Side-chain replacements in a minibinder against a DUF3077 domain-containing protein

The starting design is an 87-residue minibinder that lays three helices against a helical, largely nonpolar surface of a DUF3077 domain-containing protein from Burkholderiaceae.

Target sequence: MYNYPRYNITAQRTGRDTFLTAHAPSESPLSLAAEKTAQLNALLSVAVENAAGGTFCNLGEETQAHLLSLVAVLAHETLVLSELAAAMDAPQGEGGDG

Starting design: MSLEEELEEAFKKVAKKLKELGFIDSSDESLKEFSEEISKEIAEFFKNPKKKEEARKNFIKKLIIFAKLLIEVVEELKEKQKKKKKK

A model of the two together, with the target as the first chain:
């Protein structure tokens, strides 16, 4: 019955697909892409600085793989949002993917 | 080679390309300096998100290139880790 997301997130099952949609109210695509980039930089800084102190290498291999997958997700989101920002700024005909 | 060492090597490739494109000025051998320079650009964006159109377009281009390079590097690392586990 509700028509608005909880925690700005909706989850839907359609056939065999699961859709997870995050609502970012009052944020431009570029602002959101910049925030995702900041999260990426924080995560990468922790992973590399803690390698010198041994924290990242002390994680189990499965945990390390999950962290890499999180970096990949954030990078994919950054790309898609940045391309949307480029499309919104372009007058017409600029390459959006390239 | 450990996962940390592979991450450092992969990161050097990303930083080198970003330096060639003028996104960063620091050494491409330090993830810390790379992260600090990108964080400065992000902070400047948040201070003045309505900068001149050209500066905004350049920032968007930097984010696209950064994301594409990072995706490539991380996917390579994930595939290398899967191969090590299968052997």
């Amino acid at each position: 019955m509700y028509n608005y997301p909880r925690y700005n997130i909706t989850a839907q099952r359609t056939g065999r697909d699961t859709f997870l949609t995050a609502h970012a109210p009052s944020e431009s695509p570029l602002s959101l892409a910049a925030e995702k980039t900041a999260q990426l930089n924080a995560l990468l800084s922790v992973a590399v600085e803690n390698a010198a102190g041994g924290t990242f290498c002390n994680l189990g291999e499965e945990t390390q793989a999950h962290l890499l997958s999180l970096v990949a997700v954030l990078a994919h989101e950054t790309l898609v949002l940045s391309e949307l920002a480029a499309a919104m700024d372009a007058p017409q005909g600029e390459g959006g993917d390239g | 080679m450990s996962l940390e060492e592979e991450l450092e090597e992969a990161f050097k490739k990303v930083a080198k390309k970003l330096k060639e494109l003028g996104f960063i000025d620091s050494s491409d051998e330090s993830l810390k300096e790379f992260s600090e320079e990108i964080s400065k650009e992000i902070a400047e964006f948040f201070k003045n998100p309505k900068k001149k159109e050209e500066a905004r377009k350049n920032f968007i281009k930097k984010l696209i290139i950064f994301a594409k390079l990072l995706i490539e590097v991380v996917e390579e690392l994930k595939e290398k880790q899967k191969k090590k586990k299968k052997k």

Binder helix 1 sits by target Val48 and Phe56, helix 2 follows the target from Leu30 to Val48, and helix 3 spans target Leu30 to Leu44 and Leu68 to Asp89. All structures and effects here are predictions rather than measurements, and real binding may differ. Each candidate is made from the baseline, the best design so far, and compared with it.

The first candidate carries L70I in helix 3, and predicted affinity increases. Ile70 keeps leucine's contacts with target Leu40, Leu44 and Ala75 but leaves Val71, while binder Ser35 gains hydrogen bonds to target Asn41. The β-branched side chain may let the helices seat more favorably. This candidate becomes the baseline.

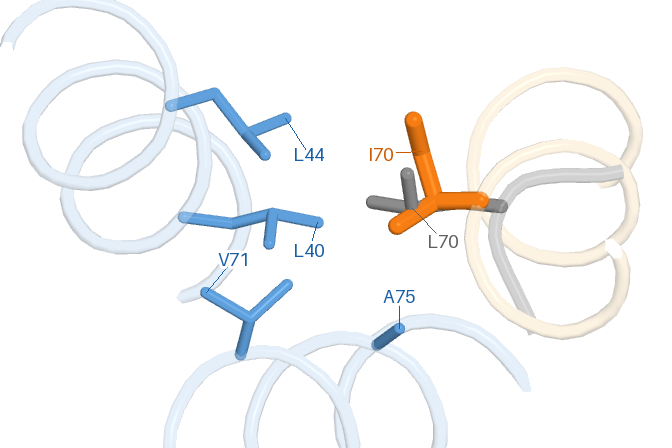
L70I, with the old side chain in gray, the new one in orange, and target Leu40, Leu44, Val71 and Ala75 in blue. Dashes in these pictures mark polar contacts in a single prediction; only those that persist from model to model count as bonds in the text.

Together, S35V and F45I in helix 2 are predicted to diminish binding greatly. In the baseline, Ser35 hydrogen-bonds to target Asn41 and Ser45, and binder Phe45 covers target Leu30, Ser31 and Ala34. Without the hydroxyl and the ring, the binder cannot be placed reliably, and the two effects cannot be separated.

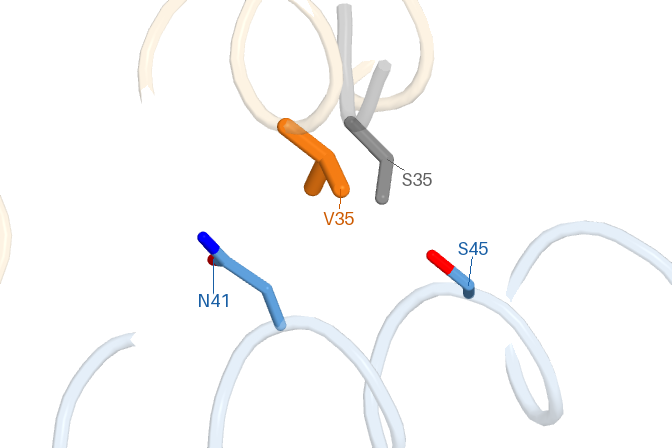
S35V, with target Asn41 and Ser45.

With I38N in helix 2, computed binding goes down. Ile38 rests against target Asn41, and Asn38 adds a hydrogen bond to it, but binder Ser35 and Ser39 lose theirs. The new amide may compete for a partner that the serines already satisfy.

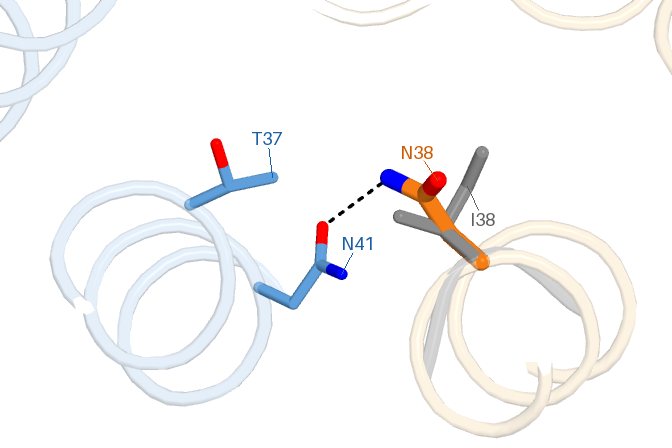
I38N, with target Thr37 and Asn41.

Combining E4P in helix 1 with I64M in helix 3 is predicted to boost binding greatly. Glu4 hydrogen-bonds to target Gln64 and the Cys57 backbone, whereas Pro4 lies against both residues and Phe56. Binder Met64 retains target Ser82 and Glu83 but releases Leu79. Proline's compact ring plausibly suits a helix start beside a nonpolar patch, although either replacement could account for the gain. Both join L70I in the baseline.

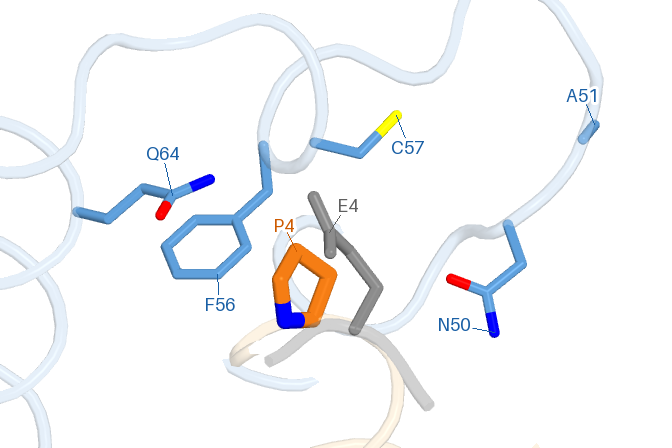
E4P, with target Asn50, Ala51, Phe56, Cys57 and Gln64.

When the reversion P4E accompanies I42F, predicted affinity decreases sharply. Glu4 touches target Phe56 and Cys57 but lacks proline's contact with Gln64. In helix 2, Ile42 fits against target Ala34, Thr37 and Ala38, while Phe42 shifts to Ser31 and Ala34. The ring may be too bulky there, but the loss of proline could matter as much.

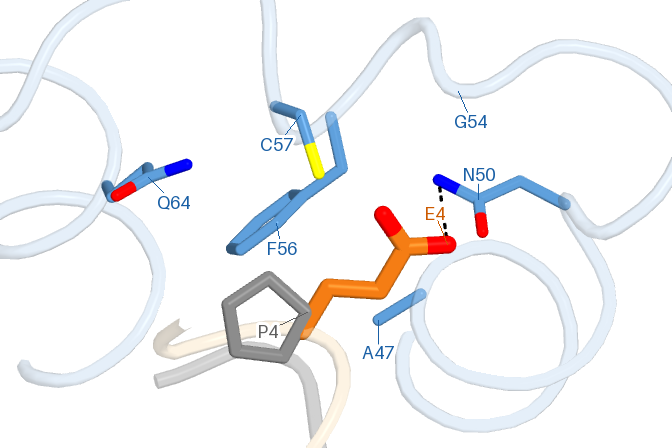
P4E, with target residues including Phe56, Cys57 and Gln64.

The replacement I42V is expected to reduce affinity. Valine, shorter by a methylene group, still meets target Ala34 but no longer reaches Thr37 or Ala38. These small target side chains appear to need isoleucine's length to close the gap between helices.

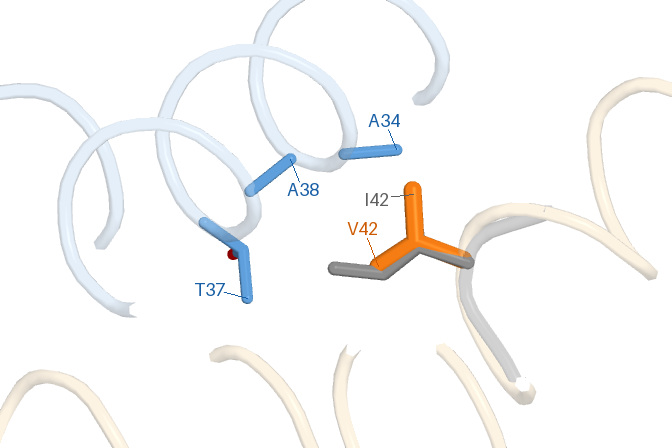
I42V, with target Ala34, Thr37 and Ala38.

Introducing I60W in helix 3 brings a large decrease in predicted affinity. Ile60 nestles among target Leu30, Ala85, Ala86 and Asp89. Tryptophan may be too large for this space, but the candidate has no dependable bound arrangement from which to read new contacts.

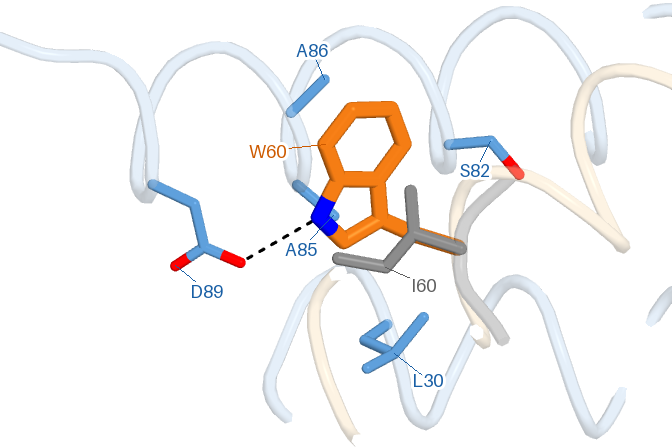
I60W, with target Leu30, Ser82, Ala85, Ala86 and Asp89.

For F45K, computed binding goes down. The phenyl ring covers target Leu30, Ser31 and Ala34, whereas lysine finds no lasting partner on the target. A flexible, charged side chain probably favors solvent over this mostly nonpolar patch.

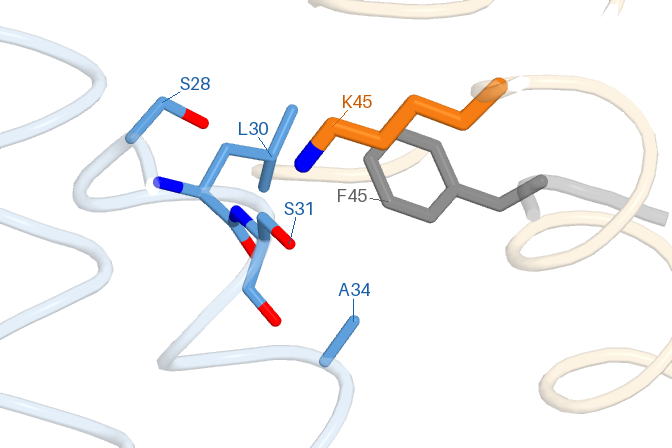
F45K, with target Ser28, Leu30, Ser31 and Ala34.

In helix 3, F66Q is predicted to diminish binding substantially. Phe66 lies on target Thr37 and Leu40, while glutamine instead hydrogen-bonds to Asn41, which loses its contacts with binder Ser35 and Ile38. As with I38N, an added amide seems to disturb the arrangement around target Asn41, here sacrificing aromatic packing too.

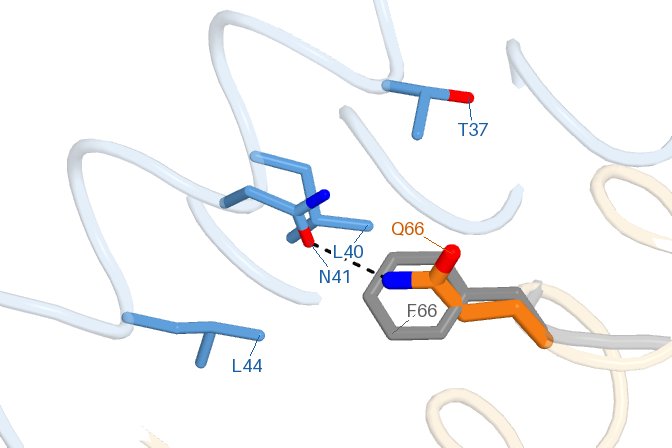
F66Q, with target Thr37, Leu40, Asn41 and Leu44.

A candidate pairing F45Y with the reversion I70L shows decreased predicted affinity. Tyr45 holds target Leu30 but loses Ser31 and Ala34, perhaps because its hydroxyl is hard to accommodate. Leu70 keeps target Leu40 and Leu44 but loses Ala75. Since isoleucine has already outperformed leucine here, tyrosine's own share is uncertain.

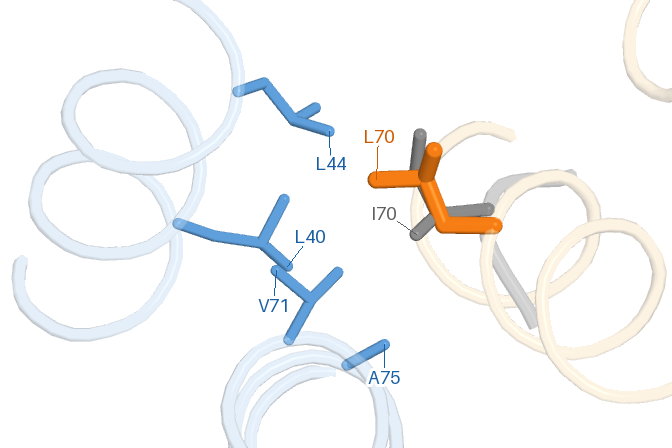
I70L, with target Leu40, Leu44, Val71 and Ala75.

The isomeric replacement I60L is expected to reduce affinity greatly. Leucine keeps isoleucine's contacts with target Leu30, Ala85 and Ala86 but trades Asp89 for Ser82. Binder Lys57 also leaves target Asp89, and binder Leu63 leaves target Ala34. These modest shifts hardly explain so large an effect, though together with I60W they suggest a site sensitive to shape as well as size.

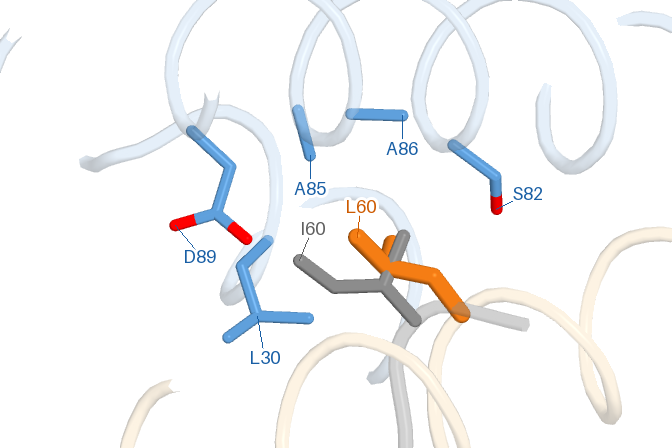
I60L, with target Leu30, Ser82, Ala85, Ala86 and Asp89.

Farther along helix 3, V74Y is predicted to diminish binding. Tyrosine meets the same target residues as valine, Leu68 and Ala72, so its bulk recruits no new partner. Contacts shift elsewhere, including loss of the hydrogen bond from binder Ser35 to target Ser45, which suggests that the binder moves to make room.

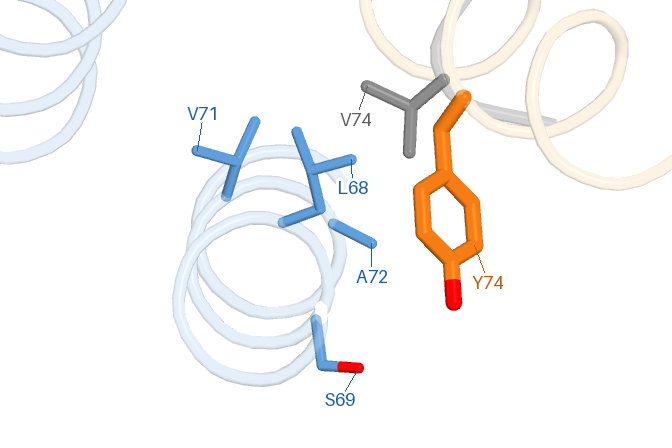
V74Y, with target Leu68, Ser69, Val71 and Ala72.

With F45M, predicted affinity decreases steeply. Methionine retains target Leu30 but not the ring's contacts with Ser31 and Ala34, and at the far end binder Leu7 and Leu31 come away from target Val48. Nonpolar character alone seems insufficient, and the flat phenyl ring may help orient the whole binder.

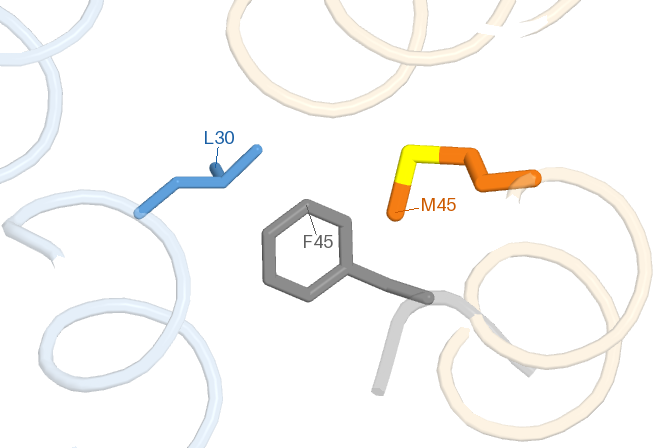
F45M, with the old binder superimposed on the new pose and target Leu30 drawn.

Pairing S35M with I42V leaves computed binding about the same. Met35 gives up serine's side-chain hydrogen bonds but keeps the backbone one to target Asn41 and lies along Asn41, Leu44 and Val48. Binder Val42 again reaches only target Ala34. Because I42V alone is unfavorable, methionine's added packing probably compensates. Neither replacement is carried forward.

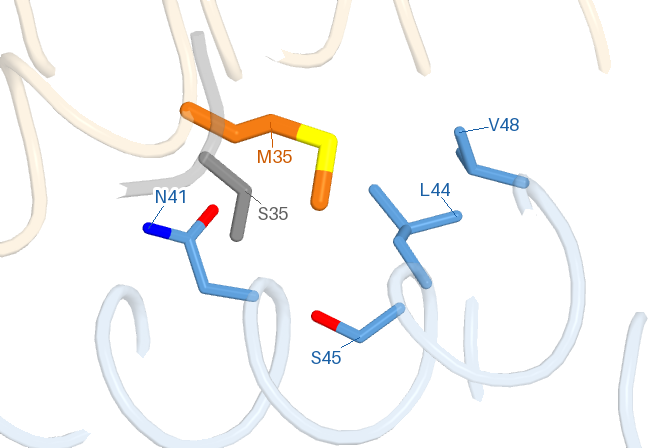
S35M, with target Asn41, Leu44, Ser45 and Val48.

In helix 1, P4L and L7Y together are expected to reduce affinity severely. Leu4 abandons proline's site at target Phe56, Cys57 and Gln64 for Asn50 and Ala51. Tyr7 contacts target Leu44 and Leu68 in place of leucine's partners, Val48 and Phe56. Either larger side chain might displace the helix from the target's Phe56 patch.

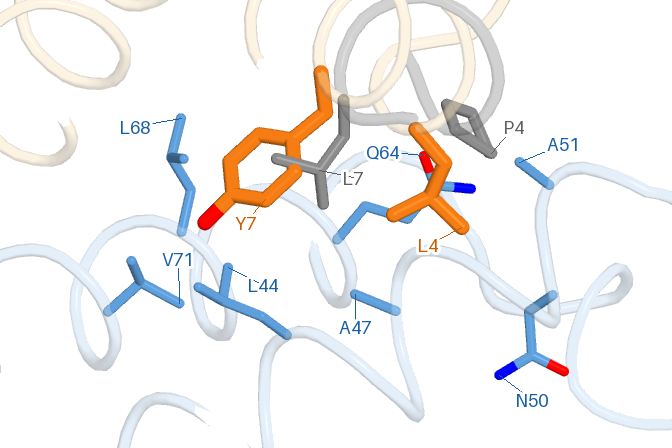
P4L and L7Y, with target residues including Leu44, Asn50, Ala51, Gln64 and Leu68.

For I71E in helix 3, computed binding goes down sharply. Isoleucine spans target Ala75, His76 and Leu79, whereas glutamate engages only His76, to which it hydrogen-bonds. That bond apparently cannot repay the lost packing and the cost of placing a charge beside nonpolar residues.

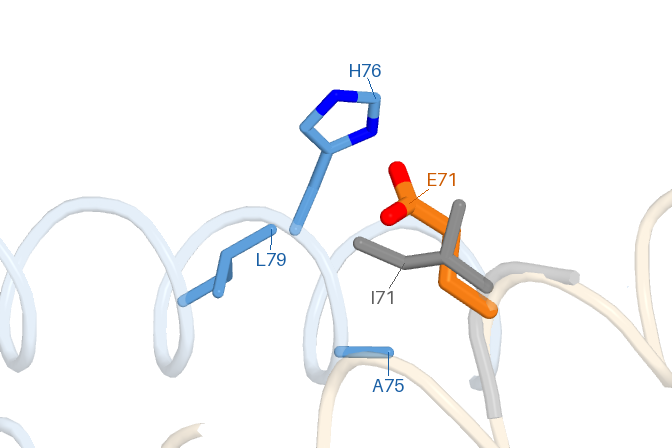
I71E, with target Ala75, His76 and Leu79.

The replacement L7G is predicted to diminish binding greatly. Leucine bridges target Val48 and Phe56, while glycine makes no persistent contact. Binder Pro4 also loses target Gln64, and binder Phe11 loses target Val48. Removing the side chain probably leaves a void and may loosen helix 1.

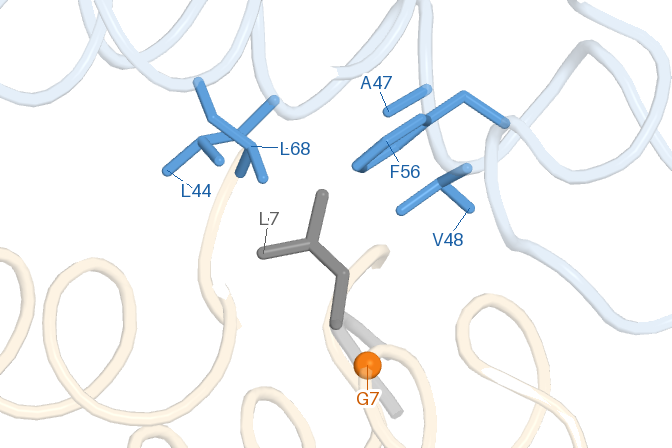
L7G, with target Leu44, Ala47, Val48, Phe56 and Leu68.

The best design overall carries E4P, I64M and L70I. Its interface is modelled with confidence, and its predicted affinity is far above that of the starting design.

Final design: MSLPEELEEAFKKVAKKLKELGFIDSSDESLKEFSEEISKEIAEFFKNPKKKEEARKNFIKKLMIFAKLIIEVVEELKEKQKKKKKK

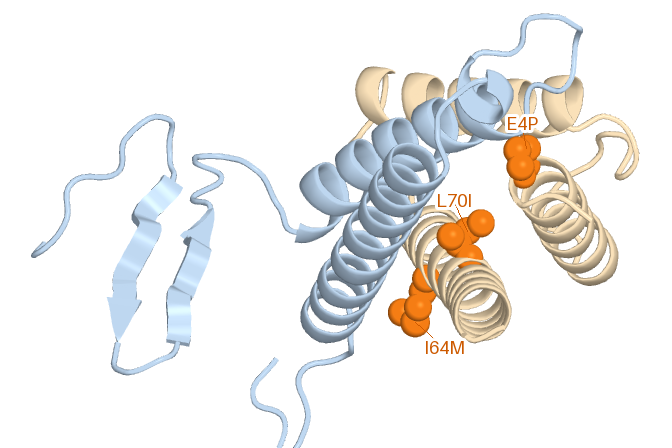
The final complex, with the target in pale blue, the binder in pale orange, and the side chains from E4P, I64M and L70I as orange spheres.

Against this target, the predictions favor closely fitted nonpolar side chains on all three binder helices. At one end, Pro4 and Leu7 cover the patch formed by target Val48, Phe56 and Cys57, although proline's benefit is not separated from that of binder Met64. At the other, phenylalanine at binder position 45 and isoleucine at 42 and 60 fit around target Leu30 and Ala34. Between them, helix 3 does best with a phenyl ring at 66, isoleucine at 70 and 71, and a compact valine at 74. Target Asn41 suits hydrogen bonds from binder Ser35 and Ser39 beside a nonpolar Ile38, with methionine a plausible alternative at 35. The predictions disfavor trading packing for charges or amides, even where a hydrogen bond results, as well as putting large rings in aliphatic sites and shortening the side chains at binder positions 7 and 42. At positions 60 and 70, even leucine is a poorer choice than isoleucine.